# Fitting a minibinder to a BsuPI domain protein

How can a small helical protein hold a surface that mixes acidic strands with a helix bearing a bulky tryptophan? Charged and greasy groups need different partners, and one scaffold must position both. The target is an intracellular proteinase inhibitor BsuPI domain-containing protein from Pseudomonadota, possibly just one domain of it.

Target: MGKIYSTPLFFQVIIDRMNLHCYSILLAVGLLAGPARLLAESTVQVEFIPRTPDQMGAFYEARGFPTPMLDLLSKQCFITVRIHNTGQQTIWLDLDSWEFSSGGKPLRRFHRNHWKPIWKNMQIPMAKQSTFRWTLLPEKLDYQPQEVEGGNIILPRVSTPISLKARFATDSDQQGPVITYTNDTLQCAYDSPE

Starting binder: PAWKRRRFLEKREEFDRYLAIVERAYRQGRRAFRDALDQLENYWQFVRDWARADDDVDDEEESFLRSAEARIDALRALLD

Backbone model:
């Protein structure tokens, strides 16, 4: 029964990317119909999809995650992130450079390495540890022009809106200009009462 | 697209690293072998899902996916 057809979280991230290309075609005609800012602004698109505890629970349960893993993960705030480099130059993701806050207080994202000692202490099989790791947005990644890649970020669960400042470097050494994206309306998702 | 081919080559390399772990685990015992094989198969599924997300799987990607599945099936048979 572990192979019953929940859409994998990674699938959901990738499938969700496909809906944006219609909008890009309209932007290509910008001098005739659109504002000049289309030529300067559309270099990166970032989408955030908060996932409920039930959504993440079903996703990982379908992959055979044991109850202790599921219980711990259900207490966290999962947000699927999709990044599309619509520009003409490579950009670099470094998640440690992103800032999160909620209720005016800093909110610390769980680094990918945060989980490794926890899984080891729970004696989680390596296959499940690896599956979990692959569902996370990489800590660092270069995005080639037109590249689309995504994954999950995990935050402590909070009831107030989350403010985030995402940053992308424009050189590999992260010494040059930075592209900044902000989102002040992000929220952890909750399951509806029945 | 050129970025997808680059990512595919990285994933193929990673698959080969997991395969090497399976081969070493075979000498360590049945449980170690099964755990490593489960990891390899899970990674193959991850690559398959990644490749098919945009409905544009090229011949090299498909050939790899079929070949890798056959290897996994052959290795799984050693547990029987």
């Amino acid at each position: 029964m572990g192979k019953i057809y929940s859409t994998p979280l990674f699938f959901q991230v990738i499938i969700d990317r496909m809906n944006l290309h219609c909008y890009s075609i309209l932007l290509a005609v910008g001098l005739l119909a659109g504002p000049a800012r289309l030529l300067a602004e559309s270099t990166v698109q970032v989408e955030f999809i908060p996932r409920t505890p039930d959504q993440m629970g079903a996703f990982y349960e379908a992959r055979g995650f044991p109850t202790p893993m599921l219980d711990l993960l259900s207490k966290q705030c999962f947000i699927t992130v999709r990044i599309h480099n619509t520009g003409q130059q490579t950009i670099w993701l470094d998640l440690d450079s992103w800032e999160f806050s909620s209720g005016g207080k800093p909110l610390r994202r769980f680094h990918r390495n945060h989980w490794k000692p926890i899984w080891k202490n729970m004696q989680i099989p390596m296959a499940k540890q690896s599956t979990f790791r692959w569902t996370l947005l990489p800590e660092k990644l270069d995005y080639q022009p037109q590249e689309v890649e995504g994954g999950n970020i995990i935050l402590p669960r909070v009831s107030t809106p989350i403010s985030l400042k995402a940053r992308f470097a424009t050189d590999s050494d992260q010494q040059g200009p930075v592209i900044t994206y902000t989102n002040d309306t992000l929220q952890c998702a909750y399951d509806s009462p029945e | 697209p050129a970025w997808k081919r680059r990512r595919f080559l990285e994933k193929r390399e990673e698959f080969d690293r997991y395969l090497a772990i399976v081969e070493r685990a075979y000498r360590q015992g049945r449980r170690a072998f099964r755990d490593a094989l489960d990891q390899l198969e899970n990674y193959w599924q991850f690559v398959r899902d990644w490749a098919r997300a945009d409905d544009d799987v090229d011949d090299e990607e498909e050939s790899f996916l079929r070949s890798a599945e056959a290897r996994i099936d052959a290795l799984r048979a050693l547990l029987d």

All structures and outcomes here are model predictions, untested by experiment. Each candidate is built from the incumbent, the best design so far, and compared with it; its swaps carry forward only if it ranks higher. Swapped residues are the binder's, and the partners they touch are the target's.

## The two contact helices

Problem: What does p.Arg6Lys/p.Tyr18Gln/p.Glu41Leu do? Arg6 forms a salt bridge with Asp142, Tyr18 packs against and hydrogen-bonds to Trp134, and Glu41 has no steady partner.

Solution: The candidate ranks far lower, with no reliable binding mode. Losing an aromatic ring beside Trp134 may matter, as may the altered charged group at position 6.

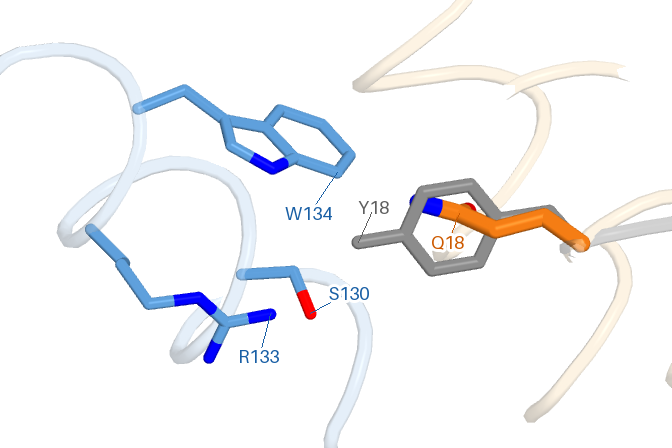
On the earlier pose, p.Tyr18Gln is shown near Trp134, with old side chains gray, new ones orange and target residues blue. Dashes in these pictures mark polar contacts in a single prediction; the description keeps to bonds found in a majority of the models.

Problem: How does p.Arg7Lys/p.Phe46Tyr/p.Ala53Arg fare? Arg7 touches Leu141, Asp142 and Glu147, Phe46 rests on Phe10 and Trp134, and Ala53 meets Ile14.

Solution: It ranks much lower. The binder shifts: Lys7 keeps the Glu147 salt bridge, but Tyr46 loses Phe10 and Arg53 leaves Ile14, only grazing Glu149 and Gly150. More polar side chains may suit those greasy partners poorly.

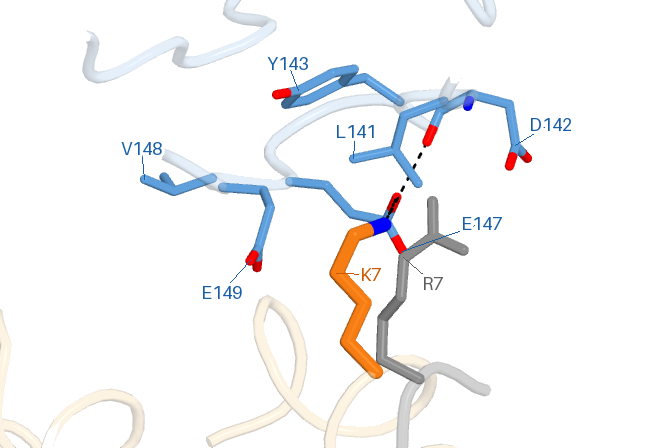
The swap p.Arg7Lys appears with Leu141, Asp142 and Glu147.

Problem: What follows from p.Asp38Glu/p.Gln39Glu/p.Phe46His? Asp38 brushes Ala127, Gln39 packs there and hydrogen-bonds to Ser130, and Phe46 lies against Phe10 and Trp134.

Solution: The ranking falls sharply, and the binder cannot be placed with confidence. Added charge and a more polar ring could both disturb this largely uncharged patch.

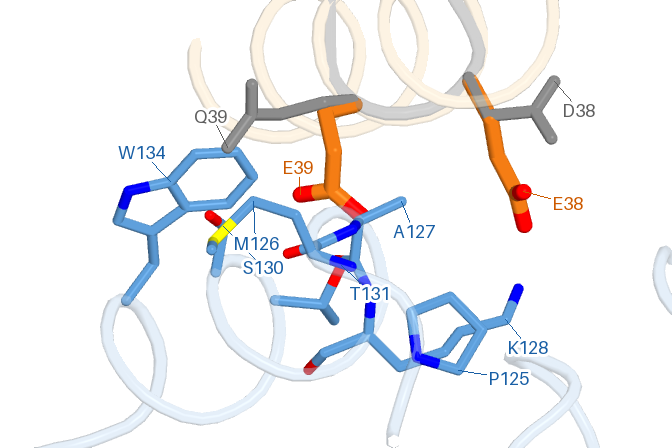
On the earlier pose, p.Asp38Glu/p.Gln39Glu appears near Ala127 and Ser130.

Problem: Where does p.Arg7Gly/p.Gln45Trp/p.Ala53Leu land? Arg7 bridges to Asp142 and Glu147, Gln45 has no steady contact, and Ala53 touches Ile14.

Solution: Far lower, without a dependable arrangement. Glycine removes the charged side chain and may loosen the first helix.

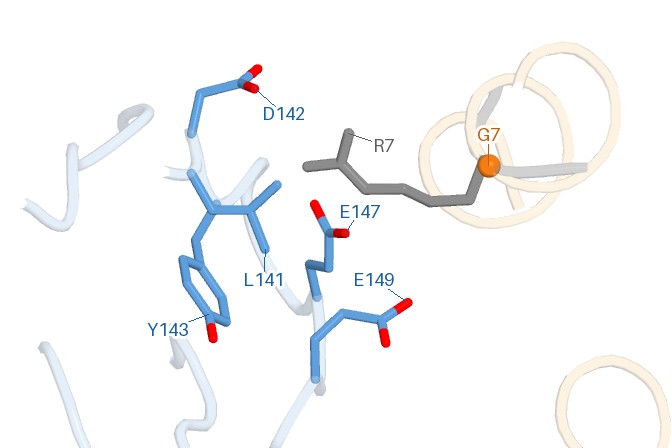
On the earlier pose, p.Arg7Gly appears near Asp142 and Glu147.

## The binder's periphery and the acidic strands

Problem: What about p.Leu9Gln/p.Gln45Glu/p.Glu69Leu? These positions, one in each helix, have no steady target contact.

Solution: The candidate ranks higher and becomes the incumbent. The new residues also lack steady partners, but the binder moves. Its Arg6 gains hydrogen bonds to Gln144 and the Asp142 backbone, its Trp3 moves onto Val148, and its Arg7 loses the Asp142 salt bridge. The effect is presumably indirect, and no single swap can be credited.

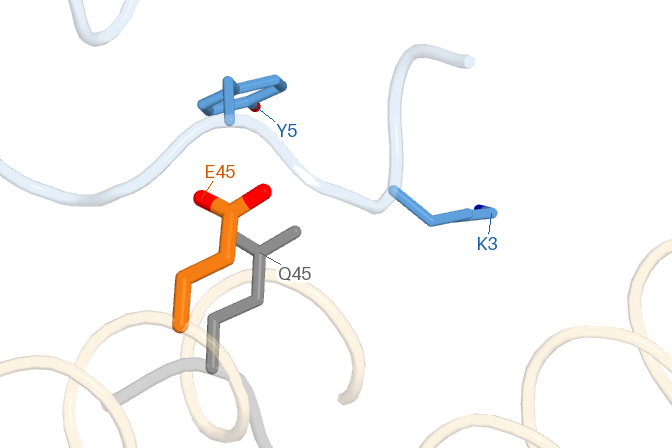
The swap p.Gln45Glu appears with target Lys3 and Tyr5.

Problem: What happens with p.Arg6Gln/p.Arg7Lys? Arg6 now engages Asp142, Gln144 and Glu147, while Arg7 touches Leu141, the Asp142 backbone and Glu147.

Solution: It ranks far lower and finds no convincing fit. Arginine's flat guanidinium group combines positive charge with several hydrogen-bond donors; glutamine lacks the charge and lysine the shape, which likely matters here.

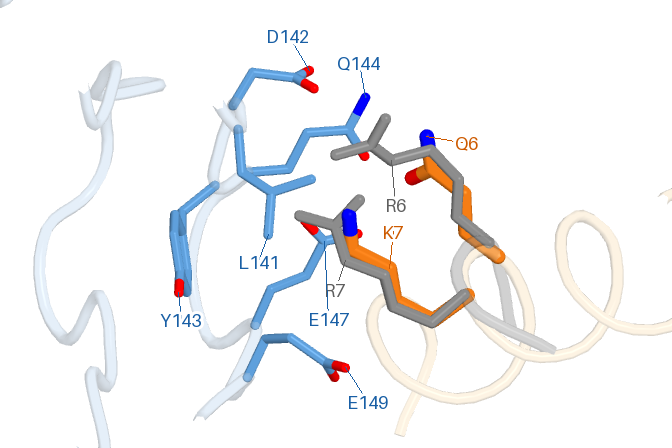
On the earlier pose, p.Arg6Gln/p.Arg7Lys appears near Asp142, Gln144 and Glu147.

Problem: How does p.Arg7Gln/p.Lys11Met/p.Asn42Arg compare? Arg7 pairs with Glu147 and Lys11 with Glu149. Asn42 hydrogen-bonds to Thr131 and the Ala127 backbone, and touches Trp134.

Solution: Its rank is much lower, its placement uncertain. Two positive charges facing acids disappear, and arginine may crowd position 42.

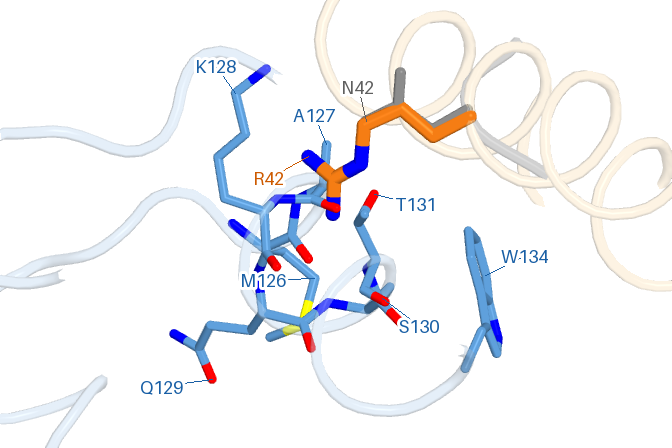
On the earlier pose, p.Asn42Arg appears near Ala127, Thr131 and Trp134.

Problem: What comes of p.Arg7Asn/p.Asp49Glu/p.Asp73Glu? Arg7 pairs with Glu147, Asp49 touches Phe10 and pairs with Arg63, and Asp73 has no steady partner.

Solution: This candidate ranks far lower, with no trustworthy complex. Short, neutral asparagine probably cannot replace arginine, though the lengthened acids may contribute.

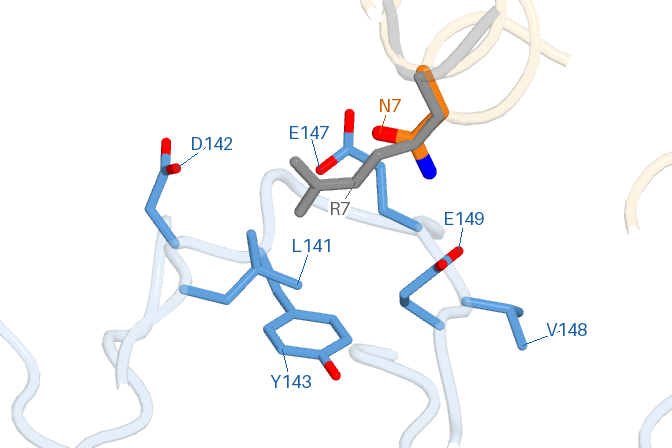
On the earlier pose, p.Arg7Asn appears near Leu141, Asp142 and Glu147.

Problem: How does p.Arg7His/p.Lys11Asn/p.Asn42Met perform? Arg7 and Lys11 pair with Glu147 and Glu149, while Asn42 meets Ala127, Thr131 and Trp134.

Solution: The ranking drops steeply, and no clear binding mode emerges. Histidine is mostly neutral, so the acids likely lose both partners.

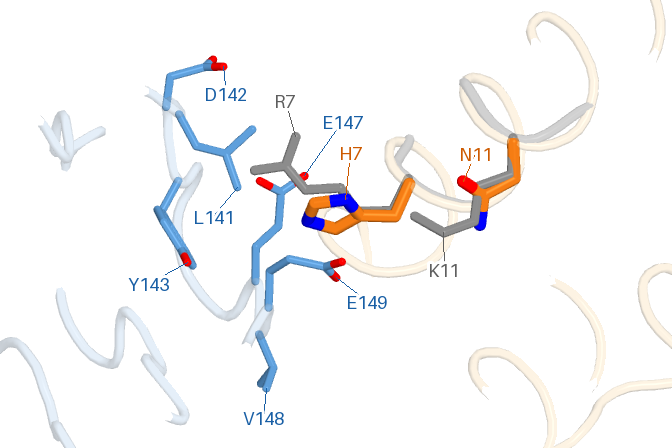
On the earlier pose, p.Arg7His/p.Lys11Asn appears near Glu147 and Glu149.

## The helical patch and its neighbors

Problem: What does p.Asn42Ala/p.Asp73Val change? Asn42 hydrogen-bonds to Ala127 and Thr131 beside Trp134; Asp73, in the third helix, has no steady contact.

Solution: It ranks higher, and both swaps carry forward. Ala42 keeps only the Trp134 packing, Val73 stays off the interface, and binder Tyr18 loses its hydrogen bond to Trp134 as the binder shifts. Small, helix-favoring alanine may fit more comfortably, but its effect cannot be separated from valine's.

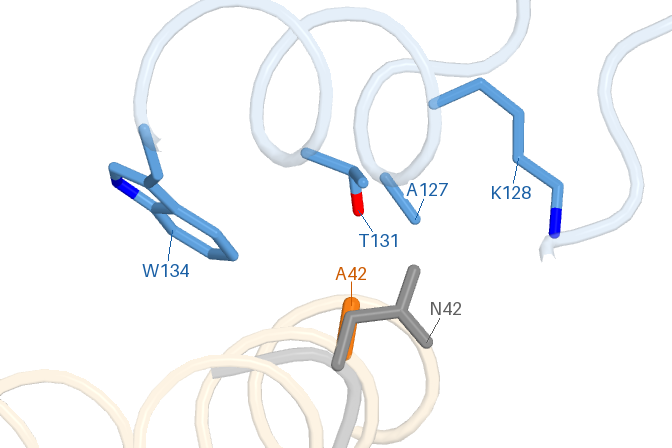
The swap p.Asn42Ala appears with Ala127, Thr131 and Trp134.

Problem: Where does p.Arg6Lys/p.Ala53Thr rank? Arg6 engages Asp142, Gln144 and Glu147; Ala53 now has no steady partner.

Solution: Far lower. Lys6 retains only the Asp142 salt bridge, Thr53 gains no steady contact, and binder Arg7 slips off Leu141. Charge alone seems insufficient at position 6.

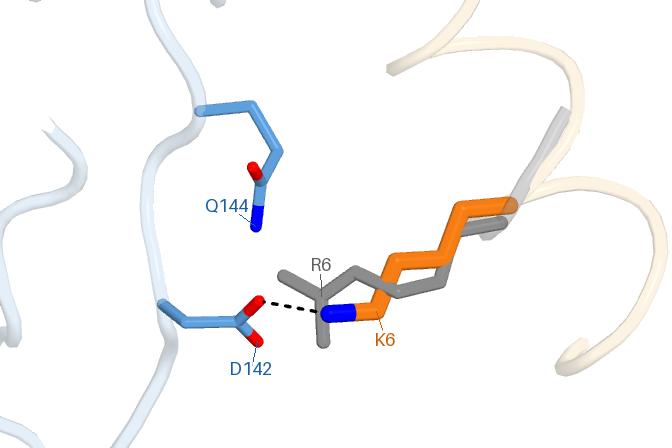
With the old binder laid onto the new pose, p.Arg6Lys appears near Asp142 and Gln144.

Problem: And p.Arg6Lys/p.Trp50Phe/p.Ala53Leu? Arg6 holds the same network, Trp50 hydrogen-bonds to Glu149, and Ala53 is unpartnered.

Solution: The candidate ranks much lower. Lys6 again keeps only Asp142, and Phe50, lacking tryptophan's NH donor, loses Glu149. Binder Arg7 regains its Asp142 salt bridge, but binder Asp49 parts from Arg63. The lost polar contacts probably outweigh the gains.

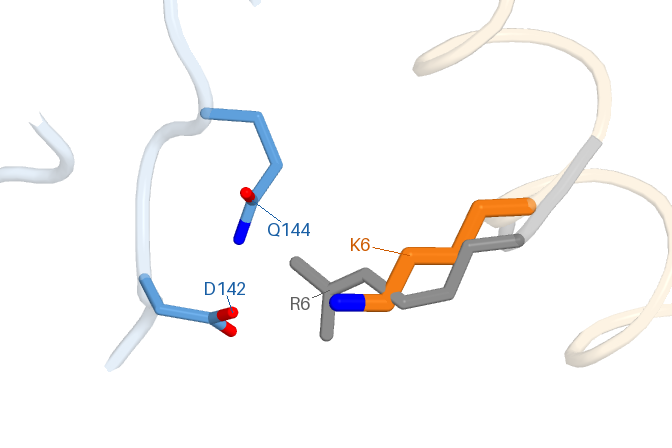
With the old binder laid onto the new pose, p.Arg6Lys is shown beside Asp142 and Gln144.

Problem: What results from p.Arg6His/p.Trp50Tyr/p.Asp54Thr? Arg6 pairs with Asp142 and Glu147, Trp50 bonds to Glu149, and the loop residue Asp54 pairs with Arg82.

Solution: It falls far lower, with no credible placement. Removing charged partners from two separate patches is a plausible cause.

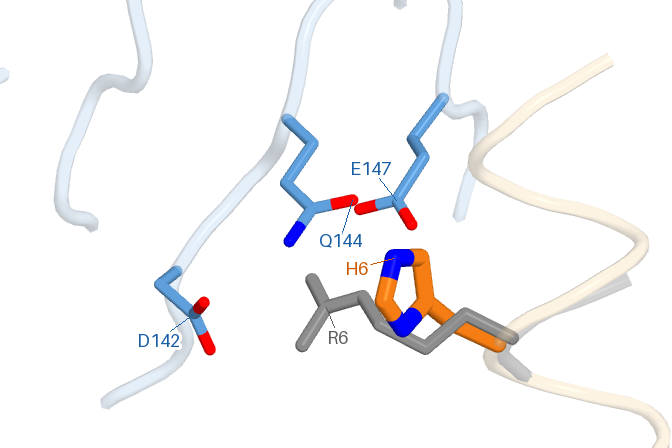
On the earlier pose, p.Arg6His appears near Asp142, Gln144 and Glu147.

Problem: How does p.Arg6Glu/p.Gln39Asp fare? Arg6 sits between Asp142 and Glu147, and Gln39 hydrogen-bonds to Ser130.

Solution: Its ranking is far lower and its binding mode unresolved. Glutamate likely repels the acids, while aspartate may fall short of Ser130.

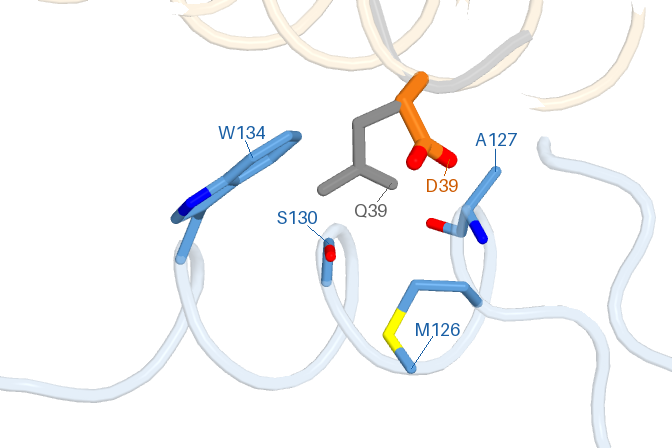
On the earlier pose, p.Gln39Asp appears near Ala127, Ser130 and Trp134.

## The aromatic cluster and the basic edge

Problem: What is the effect of p.Tyr43Val/p.Asp49Glu? Tyr43 packs against Trp134, and Asp49 pairs with Arg63.

Solution: The candidate ranks much lower. Glu49 keeps the salt bridge, but Val43 scarcely reaches Trp134, and binder Tyr18 loses it as binder Glu14 moves in. Thinner aromatic packing is the likelier explanation.

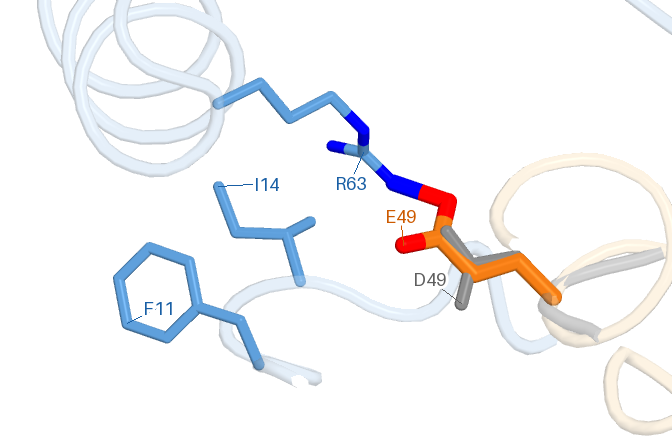
With the old binder laid onto the new pose, p.Asp49Glu appears near target Phe11, Ile14 and Arg63.

Problem: What about p.Tyr18Arg/p.Ala42Ile/p.Phe46Met? All three original residues rest against Trp134.

Solution: This ranks far lower, and the prediction settles on no firm arrangement. Removing two rings and enlarging position 42 probably spoils the pocket around the tryptophan.

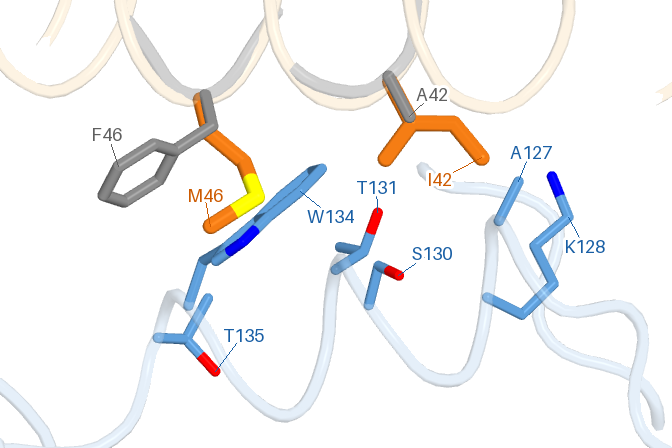
On the earlier pose, p.Ala42Ile/p.Phe46Met appears near Thr131 and Trp134.

Problem: How does p.Arg6His/p.Phe46Val/p.Ala53Ser compare? Arg6 engages the acidic strands, Phe46 touches Trp134, and Ala53 has no steady partner.

Solution: It places far lower, lacking a reliable fit. Both patches may suffer, one losing charge and the other packing surface.

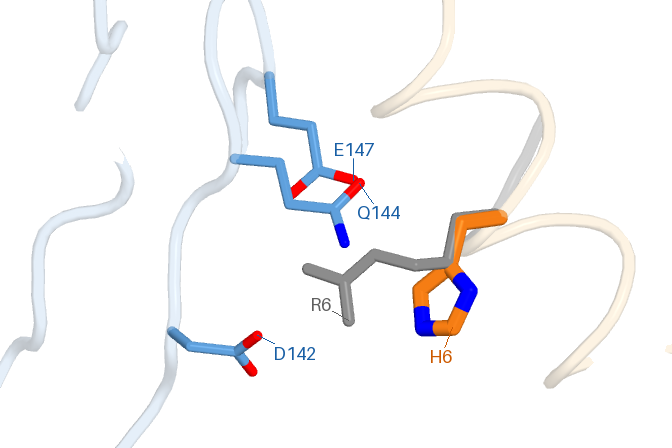
On the earlier pose, p.Arg6His is shown beside Asp142, Gln144 and Glu147.

Problem: What does p.Tyr18Phe/p.Phe46Met/p.Asp54Glu yield? Tyr18 and Phe46 lie against Trp134, and Asp54 pairs with Arg82.

Solution: Despite their chemical similarity, the swaps rank much lower, leaving the complex uncertain. Exact shape may matter, but the contacts do not identify the cause.

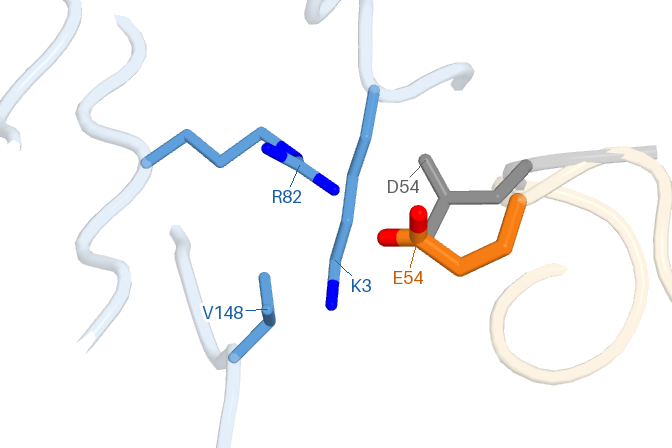
On the earlier pose, p.Asp54Glu appears near target Lys3, Arg82 and Val148.

## The whole interface

The best design carries p.Leu9Gln/p.Asn42Ala/p.Gln45Glu/p.Glu69Leu/p.Asp73Val. It ranks far higher than the start, with a confidently predicted interface.

Final binder: PAWKRRRFQEKREEFDRYLAIVERAYRQGRRAFRDALDQLEAYWEFVRDWARADDDVDDEEESFLRSALARIVALRALLD

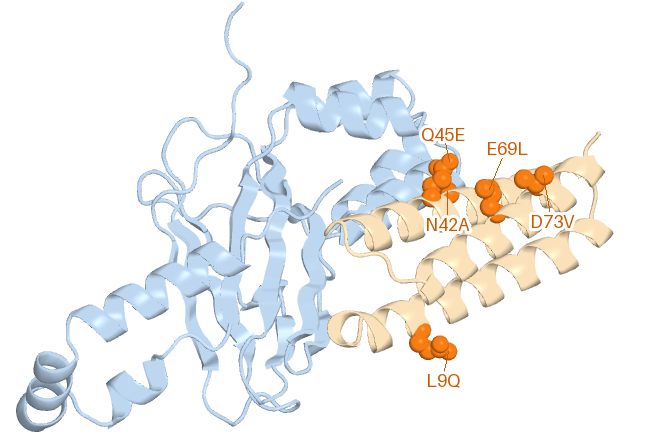
The final complex shows the target in pale blue, the binder in pale orange and the changed side chains as orange spheres.

The predictions favor arginines at binder positions 6 and 7, facing target Asp142 and Glu147, with Arg6 also reaching Gln144 and Arg7 lying on Leu141. Around target Trp134, they favor the binder's aromatic Tyr18, Tyr43 and Phe46, with a small alanine at 42.

Supporting contacts come from binder Trp3 on Val148, neutral Gln39 bonding to Ser130, Trp50 donating to Glu149, and the acids Asp49 and Asp54 pairing with Arg63 and Arg82. Binder Arg48 remains near target Arg63, a possible repulsion that no candidate probes.

Because swaps always come in groups, these preferences are inferences. The predictions argue against replacing either arginine, even with lysine, removing rings around Trp134, or putting bulky side chains at 42. They favor keeping these anchors while varying positions outside the interface.